The target is a bacterial DUF3806 domain-containing protein.

Target sequence: MEEKLEPLSPDDISSLEAQRIWVRDHYEPEARHKFETVDGKLHLLDVILREKWIDAEETWKLQSLGVVFGDVLVQEYGCQWIMVEDQYGRDPCLCIPRTAIKLFPLTMISKRVEQGEEVDVRDFYEEMFALIEDMKAEYRVQ

Starting minibinder: MELMLKVLEKFSRYIGRYAPKAFSLVRKANLEDEKKKEETYDKLRIVFWDAGVSFETFLLYLERQQ

Here is the predicted structure of the unmutated complex.
Amino acid sequence: MEEKLEPLSPDDISSLEAQRIWVRDHYEPEARHKFETVDGKLHLLDVILREKWIDAEETWKLQSLGVVFGDVLVQEYGCQWIMVEDQYGRDPCLCIPRTAIKLFPLTMISKRVEQGEEVDVRDFYEEMFALIEDMKAEYRVQ
Amino acid sequence: MELMLKVLEKFSRYIGRYAPKAFSLVRKANLEDEKKKEETYDKLRIVFWDAGVSFETFLLYLERQQ
């Protein structure tokens, strides 16, 4: 199986933006500026998941949470969105510059919720931070 | 096999509930048969994809531990 890596197309950019807006709009209009920050994004994701506003069958909505979680990683670690095409289709992926690290944020939340897991996004963020730091240290040593 | 299981143990917290399935696949694997190794790797790619971390990230980390 071969991976094909591509930049986001204009259609890909529009699709991700639609998902971001859908999540952002759960903030009241007066509070939407909070969505610009890492903490504001994590807070909103946490509320949506804890309050069970999304059924496990609503894949697009669950993946939208993944897009926003991925944006947190972009803001914190300078990851870059790319498209990957493989046996599962063509999906958004985050790559970490100067490493071979690739993450699939859209499945991070959706697959766990679909399997009945309660997702604590702040704990999950800390675990992804630890992974990223471990991998960066490994590459820097080389 | 032993190294792969050791590295997978480190990765278990990152892949969460998918770790038991990944361990089962590695323990049952015939890594000496290239065709069966590739079959195992294809299954592991699915497990890691579901977890949100690429299997290729795991393999590269594994290579650096050798």

Every structure and binding outcome here is a computational prediction, and nothing has been measured in the lab.

The first candidate makes the replacement G52→I in the starting binder, which is the baseline until a candidate outranks it. G52 sits in a loop, where its backbone hydrogen-bonds to the backbone of target F104. The candidate ranks worse. The prediction cannot place it reliably on the target, so the reason is a guess: a branched side chain may leave the loop without the room or flexibility to make that bond.

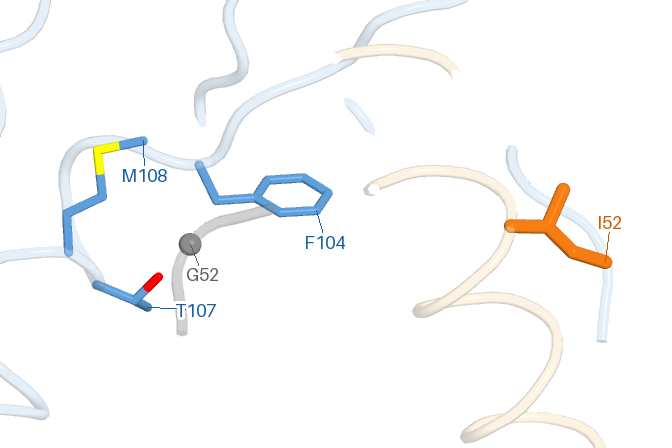
G52→I laid onto the baseline's pose near target F104, T107 and M108, with the old residue in gray, the new one in orange and target residues in blue. Here and below, any dashes link polar atoms that lie close in one sampled model; the text counts only contacts that most of the models share.

D50→I changes an aspartate in the binder's third helix that rests against target K111. This replacement is expected to reduce affinity, and no dependable bound structure emerges. A negative side chain plausibly suits the positive lysine better than a hydrocarbon does.

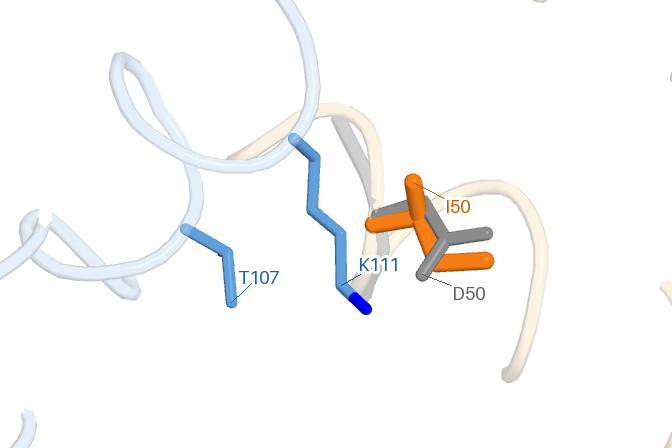
D50→I laid onto the baseline's pose, beside target T107 and K111.

In the first helix, F11→R replaces a phenylalanine that lies against target L131. The candidate comes out behind in the prediction, with its position on the target uncertain. The likely cost is putting a charge, which needs water or a polar partner, where an oily ring meets an oily leucine.

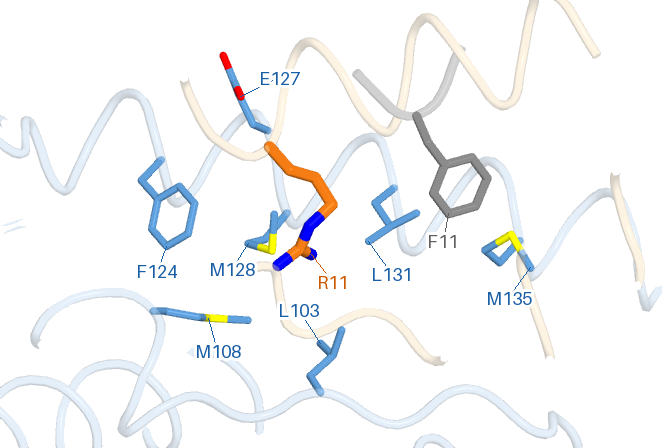
F11→R laid onto the baseline's pose, among target residues including F124, M128, L131 and M135.

Y61→L swaps out a tyrosine in the fourth helix that touches target M135 and E138. The ranking is about the same, and the baseline keeps its tyrosine. The ring may be dispensable, but the modelled complex is too uncertain to show whether leucine takes over its contacts.

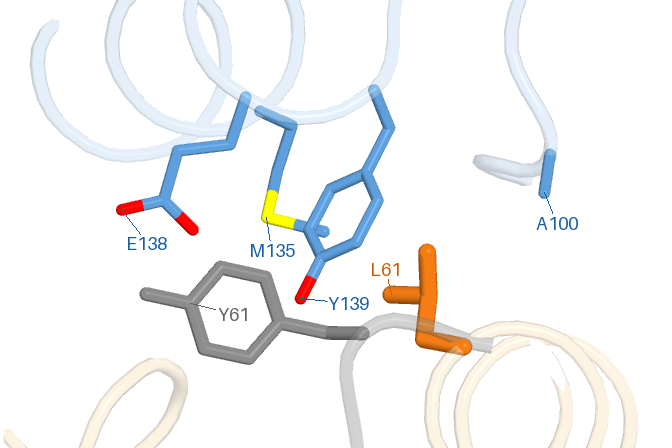
Y61→L with target A100, M135, E138 and Y139.

R13→N shortens and neutralizes a first-helix arginine that only grazes target E127. Predicted binding is essentially unchanged, so the replacement is not kept. Asparagine also just brushes that glutamate, while binder T57 picks up a contact with target M135. Opposite charges probably add little when they meet so loosely.

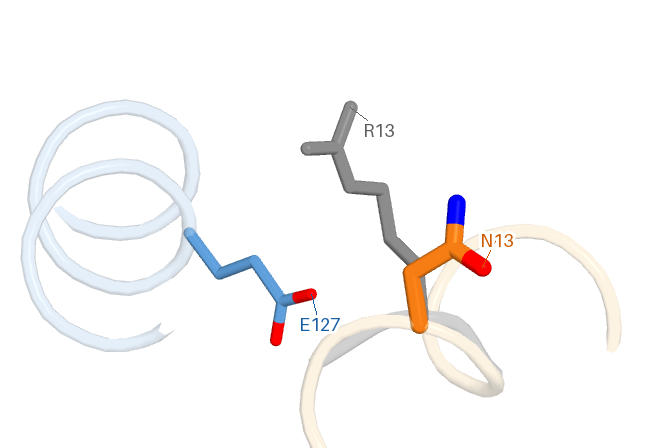
R13→N next to target E127.

S54→F alters the loop leading into the fourth helix. The serine hydrogen-bonds to the backbone of target K102 through both its own backbone and its hydroxyl, and it nestles against target K102 and F104. The candidate is predicted to bind worse and has no trustworthy placement. A large ring may be hard to accommodate where the two backbones run so close together.

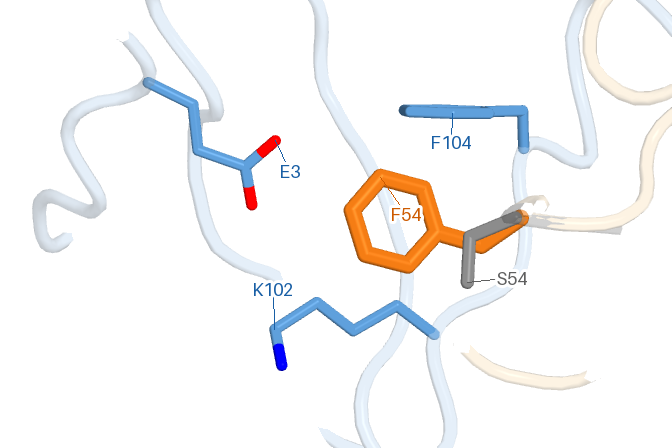
S54→F with target E3, K102 and F104.

T57→W puts tryptophan in the fourth helix, in place of a threonine that contacts target I101 and hydrogen-bonds to the backbone of target K102. The result is a predicted loss. How this candidate would sit is unresolved, but tryptophan lacks threonine's hydroxyl and is much larger, and either difference could matter.

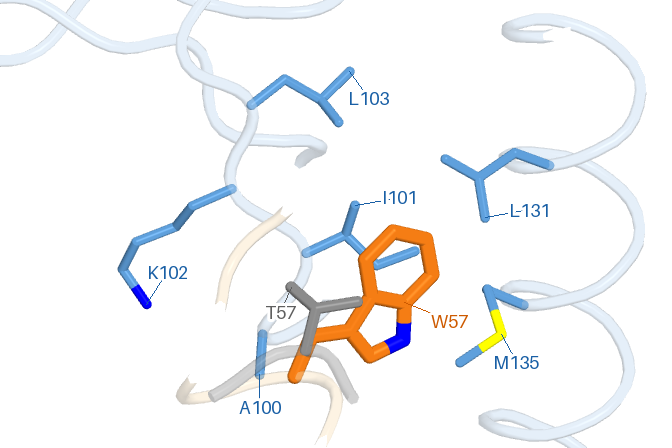
T57→W among target residues including A100, I101, K102 and M135.

Further along that helix, L60→F replaces a leucine that leans on target A100. The candidate ranks about level with the baseline and is set aside. The phenylalanine keeps the old contact and also reaches target Y139, while binder R64 stops packing against that tyrosine. Elsewhere, binder Y14 gains a hydrogen bond to target R112, and binder T57 meets target M135. The ring may largely be trading one contact for another, and the additions bring no clear predicted benefit.

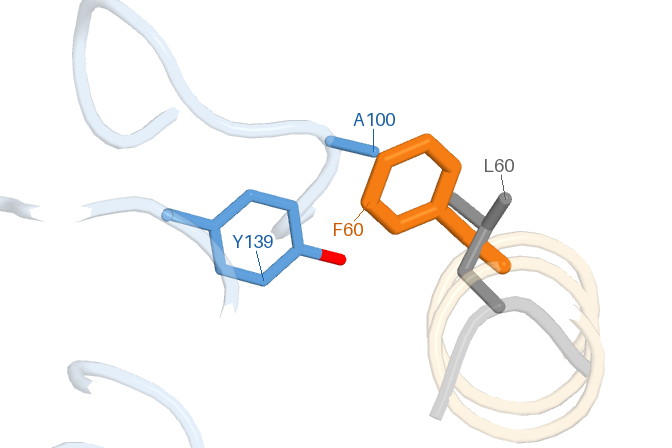
L60→F with target A100 and Y139.

G52→N puts a polar side chain on the loop glycine whose backbone pairs with target F104. This candidate ranks worse, and the prediction settles on no reliable arrangement. Asparagine tolerates unusual backbone angles better than isoleucine does, yet both fall behind. That suggests the position has little room for a side chain, or needs a turn that glycine makes most easily.

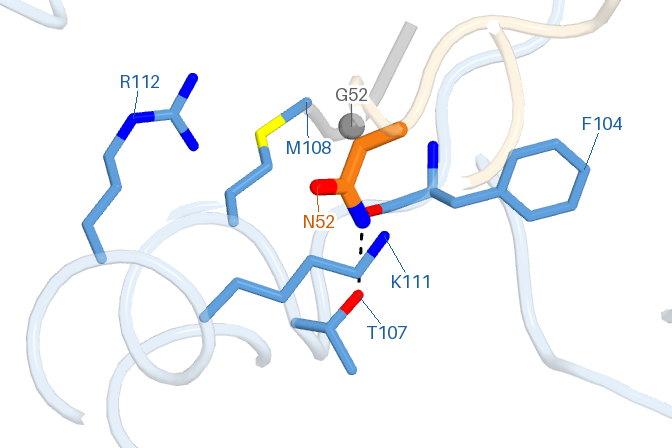
G52→N with target F104, T107, M108, K111 and R112.

T57→L exchanges the threonine that touches target I101 and bonds to the backbone of target K102 for a medium-sized hydrophobic residue. It is expected to reduce affinity, and the binding geometry is left in doubt. Leucine and tryptophan are both larger than threonine and both lack its hydroxyl, so these candidates cannot separate crowding from the loss of a hydrogen bond.

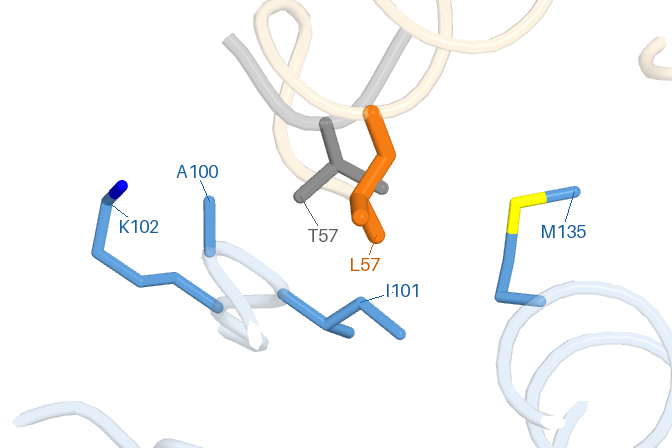
T57→L with target A100, I101, K102 and M135.

L60→D places a short, negative side chain where leucine rests on target A100. The candidate is predicted to bind better and becomes the new baseline. Aspartate still touches the alanine and now hydrogen-bonds to target Y139, while binder T57 gains contact with target M135. That threonine contact also appears in candidates that rank level, so the hydrogen bond is the likelier explanation. Phenylalanine reaches the same tyrosine without a predicted gain, which suggests that this spot prefers a polar partner to extra bulk.

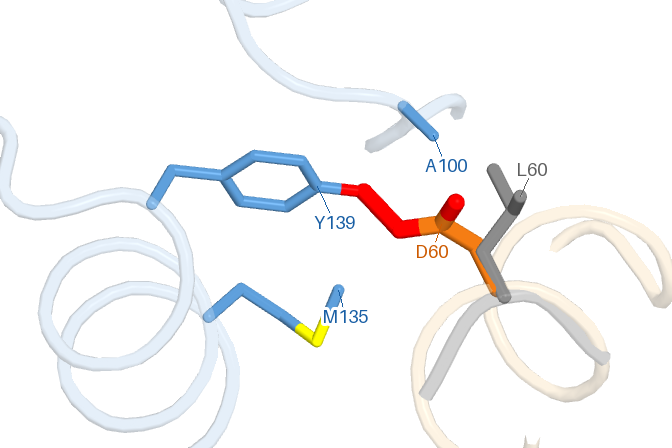
L60→D with target A100, M135 and Y139.

With D60 carried forward, I46→M changes a third-helix isoleucine that lies against target Y88. The prediction shows no real difference, and isoleucine stays. Methionine touches the same tyrosine, but contacts shift elsewhere. Binder Y14 leaves target A130 and D134 for target F124 and M128 and gains a backbone hydrogen bond with target R112. Binder R17 also loses its salt bridge to target E117. These shifts either matter little or cancel out.

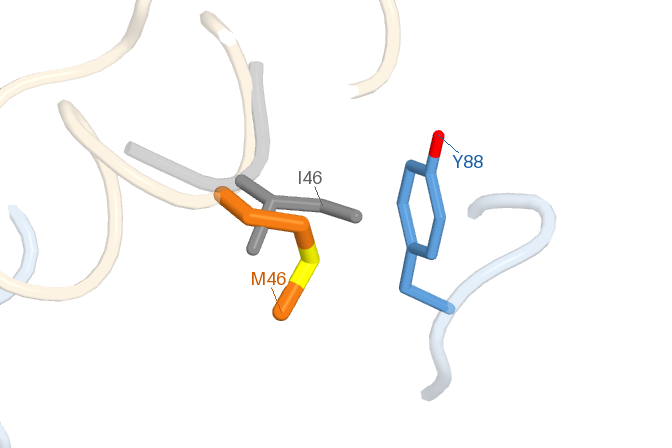
I46→M beside target Y88.

Y14→D replaces a first-helix tyrosine that, in the baseline, lies against target A130 and L131 and hydrogen-bonds to target D134. The candidate comes out behind in the prediction. Aspartate still touches target L131 and makes a backbone hydrogen bond with target R112, and binder R17 gains one to the backbone of target Q115. However, the ring is gone, and the new negative charge sits close to target E127. Poorer packing and repulsion probably outweigh the new bonds.

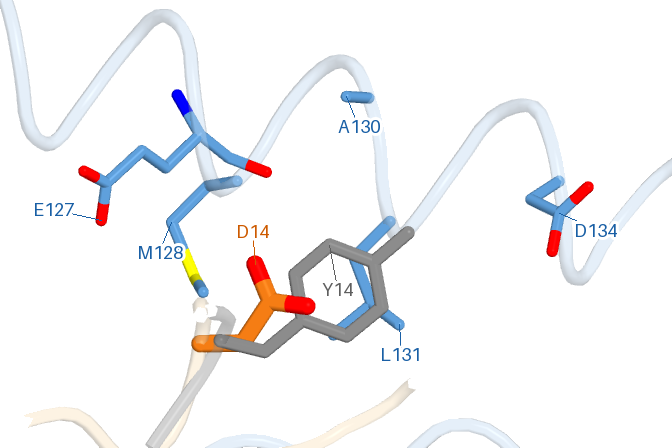
Y14→D with target E127, M128, A130, L131 and D134.

S54→Y returns to the loop serine, which pairs backbone to backbone with target K102 and touches both it and target F104. This replacement is a predicted loss. Tyrosine preserves those contacts, reaches target V84 and hydrogen-bonds to target E3, but binder W49 loses touch with target K111. Since phenylalanine also ranks worse here, a reasonable inference is that a bulky ring disturbs how this stretch of the binder sits, even when the ring finds partners of its own.

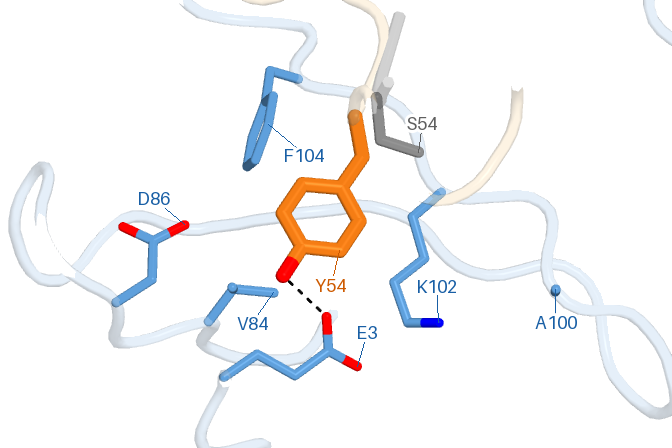
S54→Y among target residues including E3, V84, K102 and F104.

R17→D reverses the charge of an arginine in the loop after the first helix, where it forms a salt bridge with target E117. The candidate ranks better, and D17 joins D60 in the baseline. The local contacts do not explain this, because the salt bridge gives way to two negative charges near each other. Binder Y14 does move from target A130 and D134 to target F124 and M128, gaining a backbone hydrogen bond with target R112. That more hydrophobic setting might help, but the same move accompanies I46→M without a predicted gain.

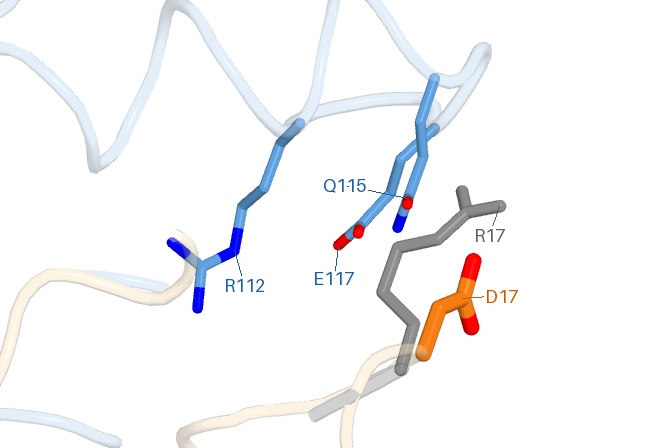
R17→D with target R112, Q115 and E117.

V53→I adds one carbon to the loop valine between binder G52 and S54, which presses against target L103. The replacement is expected to enhance affinity and is carried forward. Isoleucine has the same partner, so it probably just fills the space beside that leucine more snugly. It also keeps valine's branching near the backbone, which may help preserve the shape of the loop.

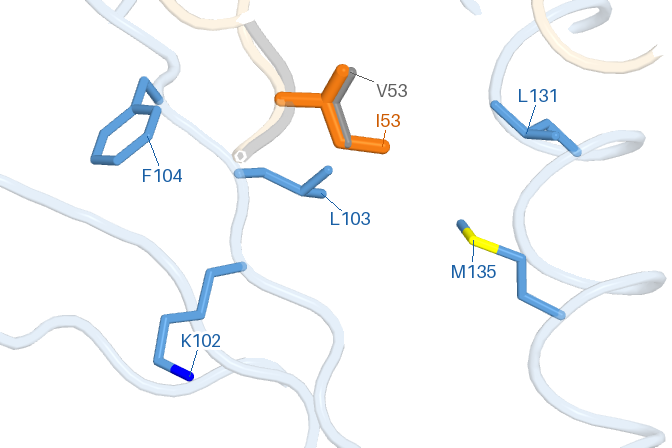
V53→I with target K102, L103, F104, L131 and M135.

Y14→W enlarges the tyrosine that now lies against target F124, M128 and L131 and shares a backbone hydrogen bond with target R112. The candidate is predicted to bind worse, so tyrosine remains. Tryptophan retains all of those contacts and adds target M108 and E127, leaving no obvious cause for the loss. With aspartate also ranking worse, tyrosine may simply be closer to the size and shape this site accommodates.

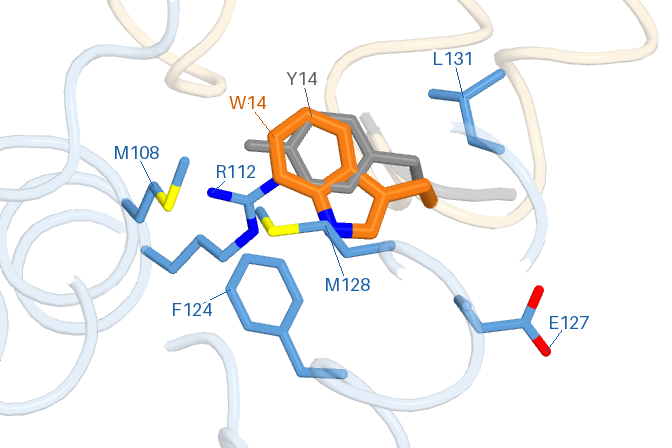
Y14→W with target M108, R112, F124, E127, M128 and L131.

In the second helix, Y18→F removes the hydroxyl from a tyrosine that touches target Q115 and hydrogen-bonds both to it and to the backbone of target K111. The candidate comes out ahead in the prediction and becomes the baseline. Phenylalanine gives up those bonds and lies against target K111, R112 and Q115. These side chains have polar tips but hydrocarbon stems, and a ring no longer tethered by its hydroxyl may settle against them more comfortably.

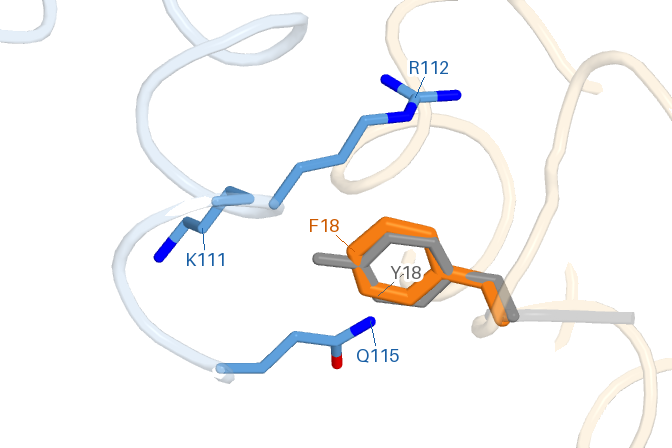
Y18→F with target K111, R112 and Q115.

That candidate is the best of the series. It combines L60→D, R17→D, V53→I and Y18→F, ranks far better than the starting binder, and has a confidently predicted interface.

Final minibinder: MELMLKVLEKFSRYIGDFAPKAFSLVRKANLEDEKKKEETYDKLRIVFWDAGISFETFLDYLERQQ

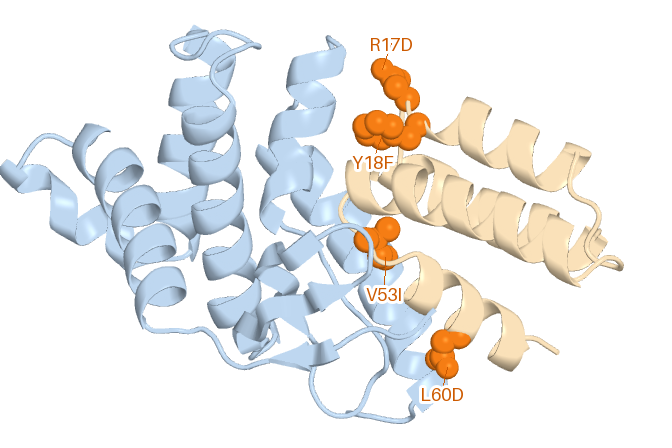
The whole final complex, with the target in pale blue, the binder in pale orange and the side chains that differ from the start as orange spheres.

Against this target, the predictions favor a binder loop that runs backbone to backbone along target K102 to F104. That loop does best with glycine at 52, isoleucine at 53 against target L103, and a small serine at 54. Just beyond it, binder T57 hydrogen-bonds to the backbone of target A100 and K102. Every larger residue tried at binder positions 52, 54 and 57 is a predicted loss, so bulk there is the first thing to avoid. On the loop's other side, aspartate is preferred to isoleucine at 50, beside target K111. Binder W49 spans target D91, F104, T107 and K111, though no candidate tests it.

The hydrophobic patch formed by target F124, M128, L131 and M135 is best served by phenylalanine at binder position 11 and tyrosine at 14. The charged replacements tried at these positions rank worse, as does tryptophan at 14. At binder position 18, the predictions prefer a plain phenyl ring against target K111, R112 and Q115.

Elsewhere on the binder, they favor aspartate at 60 as a hydrogen-bond partner for target Y139, and aspartate over arginine at 17 for reasons that remain unclear. Binder positions 13, 46 and 61 are indifferent to the one replacement tried at each. Extra contacts alone are a poor guide: the larger rings at 14, 54 and 60 that reach more of the target bring no predicted gain in affinity.